# A nanobody interface with the YlbF/YmcA protein of Seinonella peptonophila

A site that mixes oily side chains with charged and polar ones poses a chemical problem: a binder has to shield the oily groups from water without leaving the polar ones buried and unpaired. Here that site lies on the control of competence regulator ComK, YlbF/YmcA, from Seinonella peptonophila, and the binder is a 126-residue nanobody. All structures and binding outcomes below are computer predictions, not measurements.

Target sequence: MKSITLRITGDQERIAFQCLHLRKESLEVKLKEKSAAHQSMIRYEIKLINQLLIQLMGSEAQYDPMLL

Starting nanobody: EVQLLESGGGLVQAGDSLRLSCAASGRTDSVDTMGWFRQAPGKEREFVAAILLKFEVTYYADSVKGRFTISRDNAKNTVYLQMNSLKPEDTAIYYCAADDKYNIDTVREPGVWDYWGQGTQVTVSS

Modelled complex:
């Protein structure tokens, strides 16, 4: 596991969150259209994005543990 | 301890637009998420749209994507629902909701929301 520390502004934090969210939404659309093999890879990327979003939300995050 | 007041409902014709407003008051510094649900006669309350306030990230029910837009006032704890190209099936009582957490994939569930307005009627006639 790699640990990276970033010093970012509030606007940078918001933009990073928005970019991850947009990527997740695009993947969710593709998930509805793809074969089982492609769906497995898409679900893995979505899980990684969820982990990043939860870290950005911090203590205010509420989520279904099944998303990880 | 958060109060929500909806406004902007009314009777319109199919194809018209309406803008709903929801003003939050009280302990609004802890409100992280706001959204809209609706309930038609004989149906369960269903998700319409939500916004994560800090991140300005939006969610929409499939049935309203491209027609409805949720937004916030930059200076206030007020959210708006711009409803364009209204259809008779959009007829419902529209409820504002608020929560003090960021819900990733549970925003669509009514049970995760702690605060609710009393609702505003939207009626779309043909």
């Amino acid at each position: 596991m790699k640990s990276i520390t970033l010093r970012i502004t509030g606007d940078q934090e918001r933009i990073a969150f928005q970019c991850l969210h947009l990527r997740k939404e695009s993947l969710e659309v593709k998930l509805k259209e793809k074969s089982a093999a492609h769906q497995s890879m898409i679900r893995y990327e979505i899980k990684l994005i969820n982990q990043l979003l939860i870290q950005l939300m911090g203590s205010e995050a509420q989520y279904d543990p099944m998303l990880l | 301890e958060v109060q929500l007041l909806e406004s902007g409902g009314g009777l319109v014709q199919a194809g018209d637009s309406l803008r709903l407003s929801c003003a939050a008051s009280g302990r609004t510094d802890s409100v992280d998420t706001m959204g809209w649900f609706r309930q038609a006669p004989g149906k369960e309350r269903e998700f319409v749209a939500a916004i994560l306030l800090k991140f300005e990230v939006t969610y929409y029910a499939d049935s309203v994507k491209g027609r409805f837009t949720i937004s916030r006032d930059n200076a206030k704890n007020t959210v708006y629902l711009q409803m364009n190209s209204l259809k008779p099936e959009d007829t419902a009582i529209y409820y504002c909701a608020a929560d003090d957490k960021y819900n990733i994939d549970t925003v669509r569930e009514p049970g995760v929301w702690d605060y609710w307005g009393q609702g505003t009627q939207v009626t779309v006639s043909s």

Residues are numbered sequentially along each chain, not by an antibody scheme. Each mutant is built from and compared with the baseline, meaning the best design up to that point.

## The binder's CDR2 and CDR3 loops

The first mutant combines T58I in CDR2 with N103L in CDR3. The starting design has no reliable placement on the target, so neither old residue has assignable contacts. The pair seems inconsequential for predicted binding and is not kept. Trading these polar side chains for aliphatic ones leaves the placement uncertain.

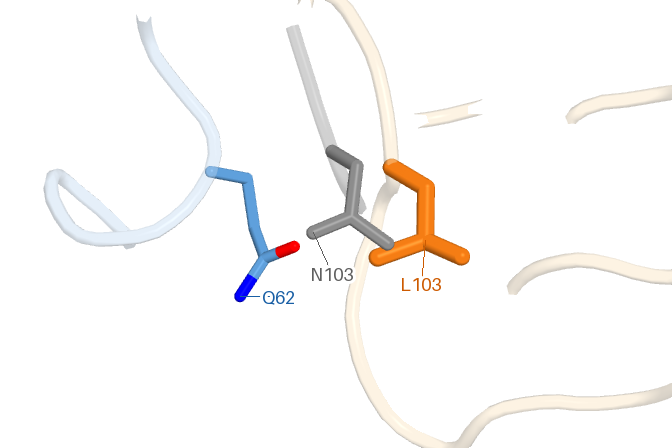
N103L near target Gln62, with the old side chain in gray, the new one in orange and target residues in blue. Each close-up shows one of several predicted models, with close polar atoms joined by dashes; the text follows the consensus of the predictions, so the two can differ.

Next come F55I and N103Y, which take an aromatic ring out of CDR2 and put one into CDR3, again with no known starting contacts. This mutant is predicted to be a worse binder than the baseline. Its placement is also unreliable, so contacts cannot explain the loss.

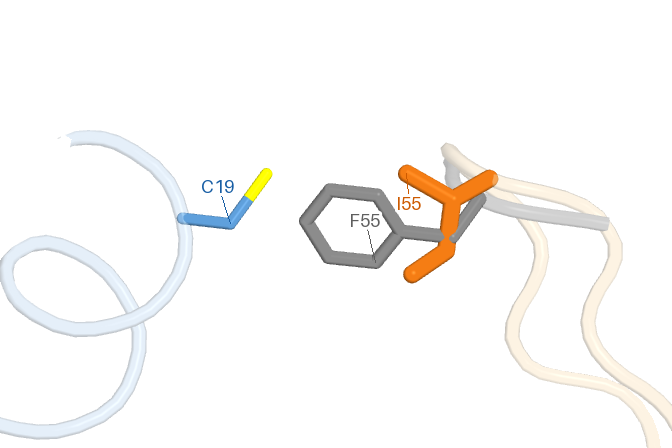
F55I near target Cys19, with the old binder laid onto the new pose.

F55Y adds a hydroxyl to binder Phe55, whose partners are still undefined. The computed best guess is that binding stays about the same, and the starting design remains the baseline. The mutant does take up a definite position: Tyr55 hydrogen-bonds to target Glu13, lies against Glu13, Phe17 and Met57, and has a backbone hydrogen bond to Gln18. Why these contacts bring no clear gain is not evident.

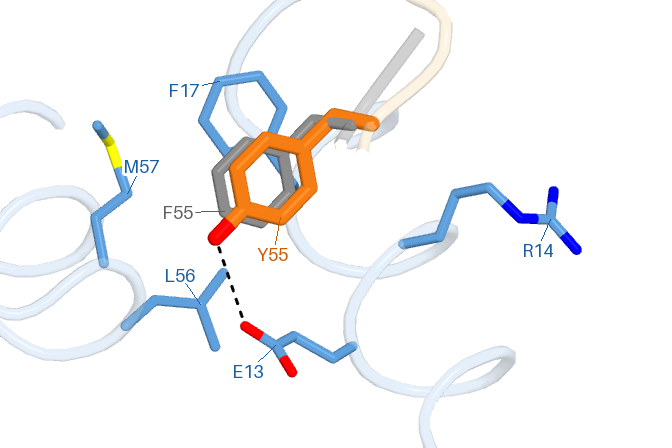
F55Y with target Glu13, Arg14, Phe17, Leu56 and Met57.

I104L moves a methyl branch on binder Ile104, a CDR3 residue with no assignable contacts. Predicted affinity improves, and this mutant becomes the baseline. Leu104 nestles among target Asn50, Leu53, Ile54, Met57, Tyr63 and Leu67, while its backbone hydrogen-bonds to that of Gln62. The two isomers are similarly oily, so shape is the likely reason: branching farther from the backbone may suit this largely hydrophobic pocket and let the main chains meet.

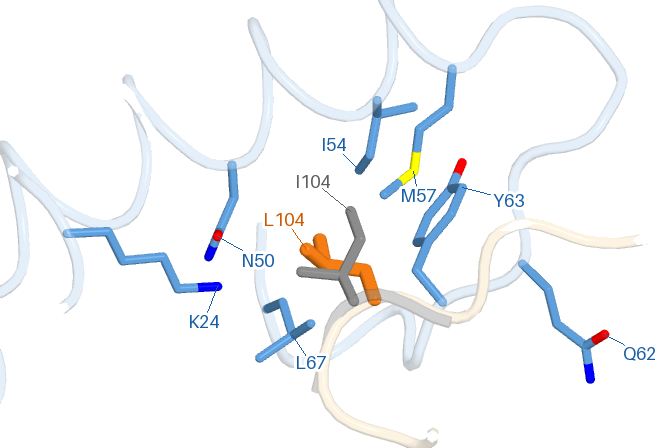
I104L with target Asn50, Ile54, Met57, Gln62, Tyr63 and Leu67.

## Side chains facing the target's helices

L52Y and D105Q are made together. Binder Leu52 rests on target Phe17, while binder Asp105 forms a salt bridge with target Lys24, touches Leu67 and sits near the like charge of Glu28. The predicted call is sharply reduced binding. No dependable placement remains, so the loss cannot be assigned to either the added bulk or the missing salt bridge.

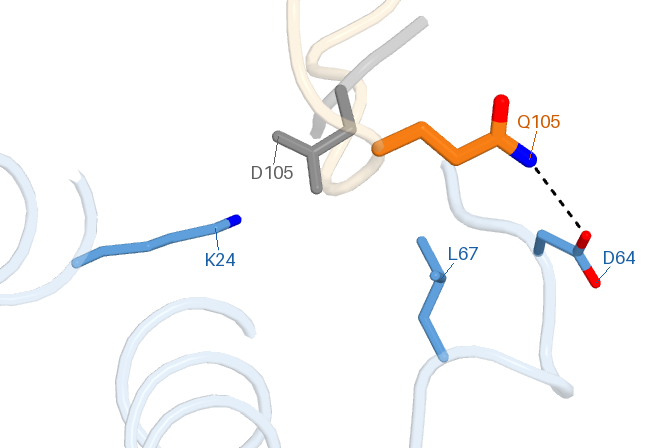
D105Q with target Lys24, Asp64 and Leu67.

L104W puts an indole in place of the binder leucine that occupies the pocket around target Ile54, Met57 and Tyr63. With this substitution, the nanobody is expected to bind far less strongly. It no longer docks in a well-defined way, probably because tryptophan is too large for a pocket that appears to distinguish even leucine from isoleucine.

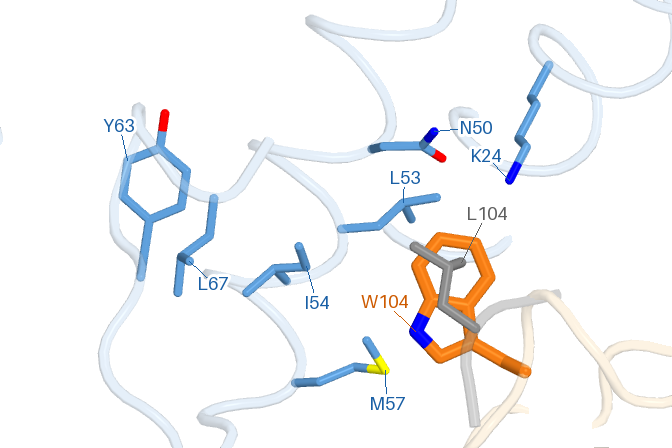
L104W with target Asn50, Leu53, Ile54, Met57, Tyr63 and Leu67.

F55M and V57I both alter CDR2. Binder Phe55 lies against target Glu13, Phe17 and Met57, with a backbone hydrogen bond to Gln18, and binder Val57 touches target Phe17, Gln18 and His21. Placed in the baseline, the pair appears very unfavorable to predicted binding. The docking becomes uncertain. This helix face may need a flat ring at position 55 or have little room at 57, but the mutant cannot separate these possibilities.

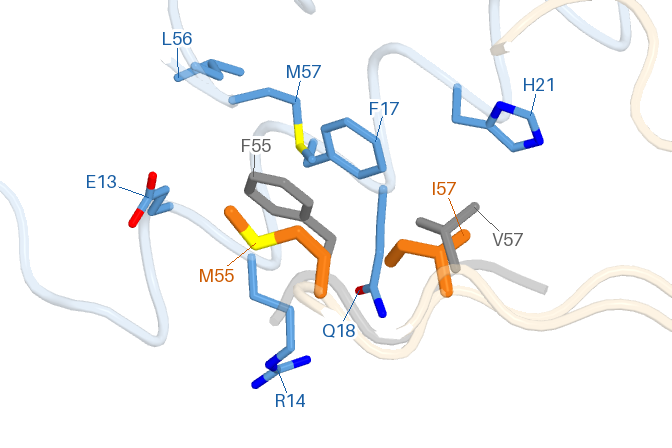
F55M and V57I with target Glu13, Phe17, Gln18, His21 and Met57.

## Charges around the target's Ser59 to Asp64 loop

D99N removes the charge from binder Asp99, a CDR3 residue that only grazes target Gln62. Modelled affinity is diminished relative to the baseline. Asn99 has no lasting target contact, and elsewhere binder Glu56, Lys101 and Leu104 lose their packing against target Arg14, Glu60 and Tyr63, respectively. The aspartate may therefore matter indirectly, by holding CDR3 in shape.

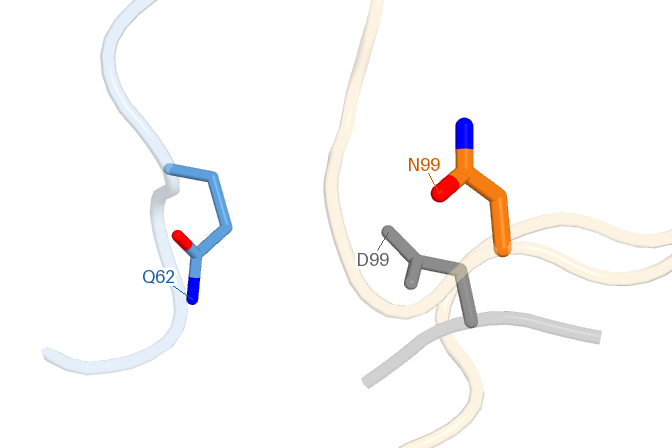
D99N with target Gln62.

K101G strips the side chain from binder Lys101 in CDR3, which lies along target Glu60 and Gln62 and forms a salt bridge with Glu60. The expectation is that binding weakens greatly. No credible placement remains. Glycine gives up both packing and charge, and it probably loosens the loop as well.

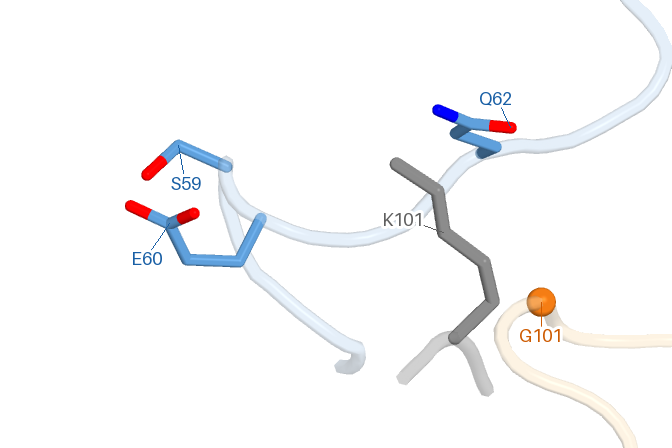
K101G with target Ser59, Glu60 and Gln62.

K54Y in CDR2 is paired with Y102F in CDR3. Binder Lys54 forms a salt bridge with target Glu13, while binder Tyr102 rests on target Met57 and Glu60 and pairs its backbone with those of Glu60 and Gln62. The prediction is a steep fall in binding. The complex loses its defined arrangement. Removing the salt bridge is a plausible cause, though the tyrosine hydroxyl could also matter.

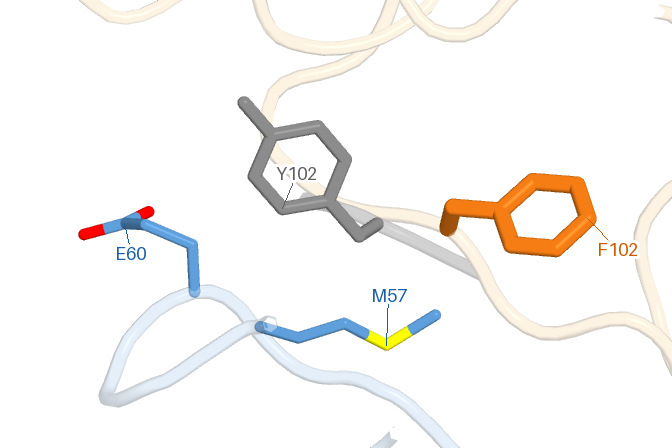
Y102F with target Met57 and Glu60, the mutant laid onto the earlier design's pose.

D32K and D105Q replace two binder acids. Asp32 in CDR1 sits close to the negative target Glu60, and Asp105 pairs with target Lys24 and touches Leu67 but also lies near Glu28. So edited, the nanobody is predicted to bind more strongly, and both substitutions join I104L in the baseline.

Lys32 now lies against target Glu60. Gln105 contacts target Tyr63, Asp64 and Leu67 and hydrogen-bonds to the Asp64 backbone. Binder Lys101 gains a hydrogen bond to the backbone of target Ser59, while binder Leu104 lets go of Leu67. Relief of charge repulsion probably contributes, but neither substitution can take the credit alone. D105Q also appears in the rejected pair with L52Y, so a poor double mutant need not rule out its parts.

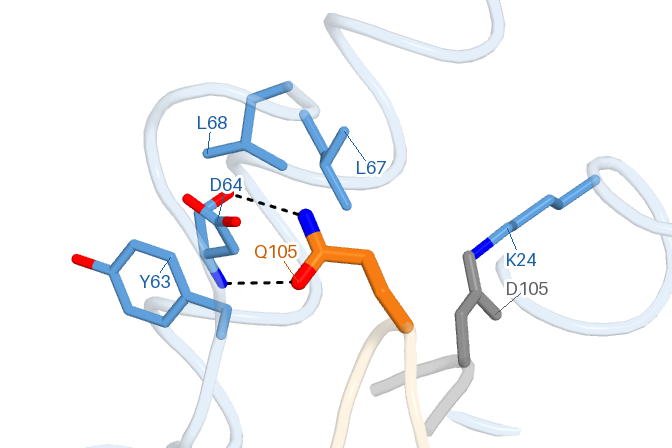
D105Q with target Lys24, Tyr63, Asp64, Leu67 and Leu68.

## The flank of CDR2 and the base of CDR3

E56T shortens and neutralizes binder Glu56, which leans on target Arg14. The substitution seems highly unfavorable to modelled binding. Thr56 makes a backbone hydrogen bond to target Gln18, and nearby CDR2 residues rearrange against Arg14 and His21. In CDR3, binder Asn103 and Leu104 lose touch with target Gln62 and Asn50, respectively. A long acidic side chain beside the arginine may help keep both loops seated.

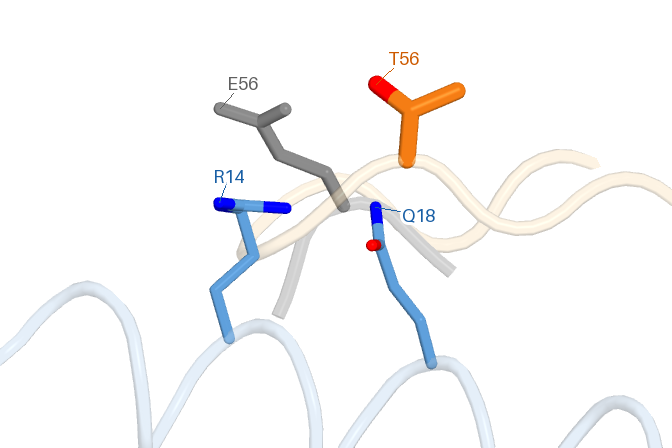
E56T with target Arg14 and Gln18.

Y59F is combined with D99N. Binder Tyr59 rests against target His21, and binder Asp99 just brushes target Gln62. The mutant is computed to be a poorer binder than the baseline. Phe59 keeps the His21 contact, Asn99 hydrogen-bonds to Gln62, and binder Lys32 gains a salt bridge with target Glu60. However, binder Leu104 loses its backbone bond to Gln62 and its contact with Tyr63. This resembles the disturbance from D99N alone, making that substitution the likelier cause.

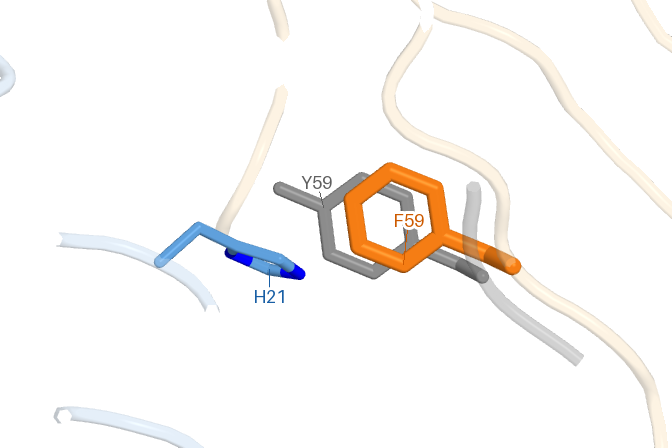
Y59F with target His21.

D99N is next paired with K101G. Binder Asp99 scarcely reaches target Gln62, whereas binder Lys101 lies along Glu60 and Gln62 and hydrogen-bonds to the Ser59 backbone. The computed estimate is that the pair weakens binding. Gly101 only skims Glu60 and Gln62. Asn99 again bonds to Gln62 and binder Lys32 pairs with Glu60, but these additions apparently cannot replace what the original side chains supply.

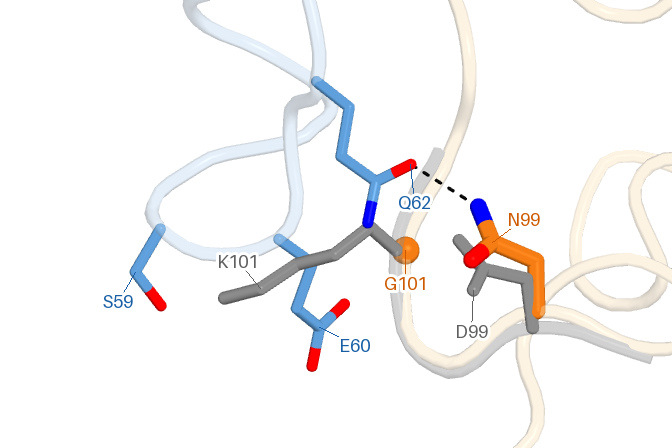
K101G and D99N with target Ser59, Glu60 and Gln62.

## Positions facing target Phe17, His21 and Glu60

L52Y, now on its own, enlarges the binder leucine that touches target Phe17. Predicted affinity falls far below that of the baseline. Tyr52 still touches Phe17, binder Lys32 gains a salt bridge with target Glu60, and binder Asn103 gains a hydrogen bond to target Gln62. These contacts do not explain the loss.

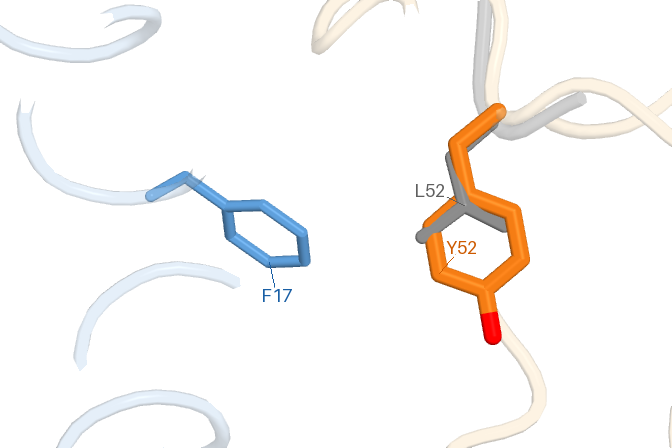
L52Y with target Phe17.

K101G is tested alone in the current baseline, removing the side chain that reaches target Ser59, Glu60 and Gln62. The predicted call is a large reduction in binding. The nanobody has no trustworthy placement. Every mutant with glycine here fares worse than its baseline, suggesting that Lys101 helps secure CDR3 against the target loop.

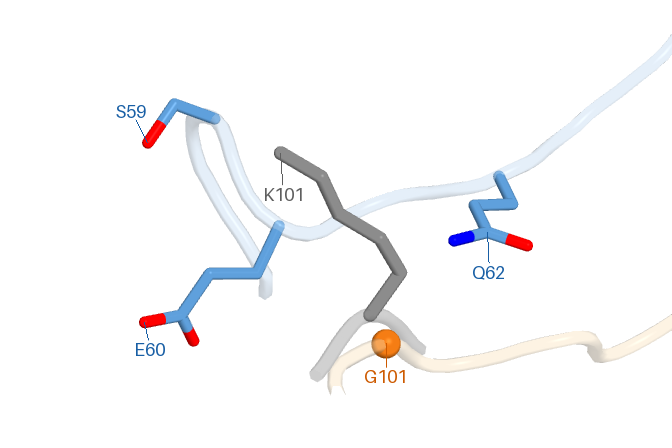
K101G beside target Ser59, Glu60 and Gln62.

L52V shortens binder Leu52 where it meets target Phe17. With valine here, the nanobody is expected to bind much less strongly. Val52 makes no persistent target contact and is probably too short to reach. Binder Leu104 picks up Phe17 and Lys32 pairs with target Glu60, but binder Lys101 loses its hold on Ser59 and Glu60, and Asn103 parts from Gln62.

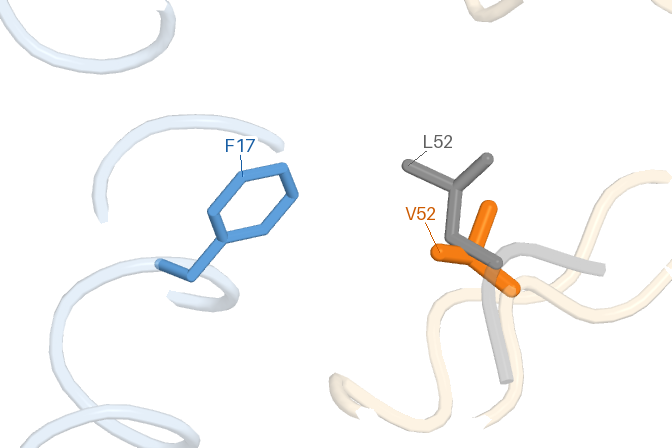
L52V with target Phe17.

L52Y and Y59F together change the binder residues that rest on target Phe17 and His21, respectively. In the baseline, this pair appears favorable to predicted binding, and both substitutions are kept. Tyr52 now spans target Phe17 and Met57, Phe59 stays on His21, and binder Leu104 gives up its contact with target Leu53.

Since L52Y alone fares far worse in the same background, its effect depends on position 59. Removing that hydroxyl may let CDR2 settle so that Tyr52 reaches Met57. Y59F is never tested alone, so its separate contribution is unknown.

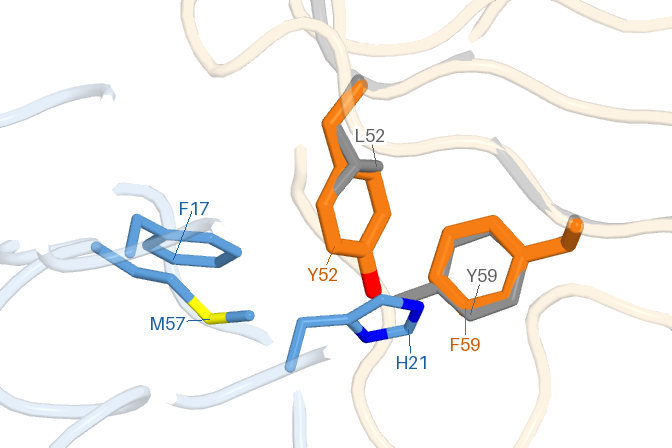
L52Y and Y59F with target Phe17, His21 and Met57.

## The interface as a whole

The best design overall carries D32K, L52Y, Y59F, I104L and D105Q. It is predicted to bind far better than the starting nanobody, and its interface is modelled with confidence.

Final nanobody: EVQLLESGGGLVQAGDSLRLSCAASGRTDSVKTMGWFRQAPGKEREFVAAIYLKFEVTFYADSVKGRFTISRDNAKNTVYLQMNSLKPEDTAIYYCAADDKYNLQTVREPGVWDYWGQGTQVTVSS

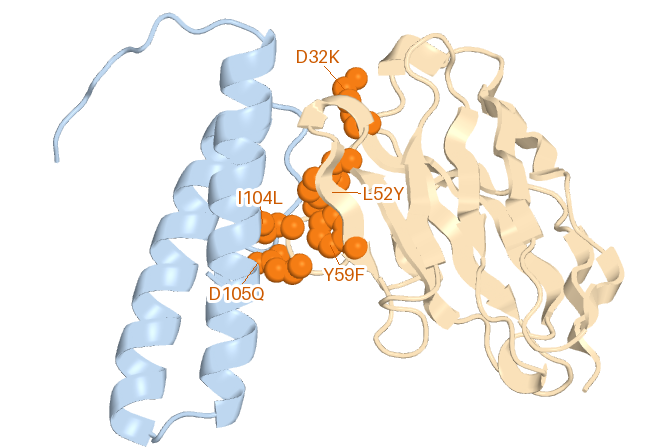
The whole final complex, with the target in pale blue, the binder in pale orange and side chains that differ from the start as orange spheres.

In CDR3, the predictions favor leucine at binder position 104, seated against target Asn50, Ile54 and Tyr63, over either isoleucine or tryptophan. Binder Tyr102 and Leu104 pair their backbones with the target loop at Glu60 and Gln62, supported by a long lysine at 101 and, apparently indirectly, an aspartate at 99. Near the target's acidic residues, lysine at CDR1 position 32 together with neutral glutamine at 105 is preferred to a pair of aspartates.

In CDR2, the predictions favor a hydrophobic surface over target Phe17, His21 and Met57. It consists of an aromatic ring at 55, valine at 57, and tyrosine at 52 when accompanied by phenylalanine at 59. At its edge, binder Lys54 and Glu56 meet the opposite charges of target Glu13 and Arg14.

The changes to avoid on this evidence are glycine at 101, asparagine at 99, threonine at 56, valine at 52, tryptophan at 104, and L52Y without Y59F. The combinations F55I with N103Y, F55M with V57I, and K54Y with Y102F are also disfavored, though tested only as pairs. Several rejected mutants gain a hydrogen bond or salt bridge, so a new polar contact is best judged together with the fit of both loops.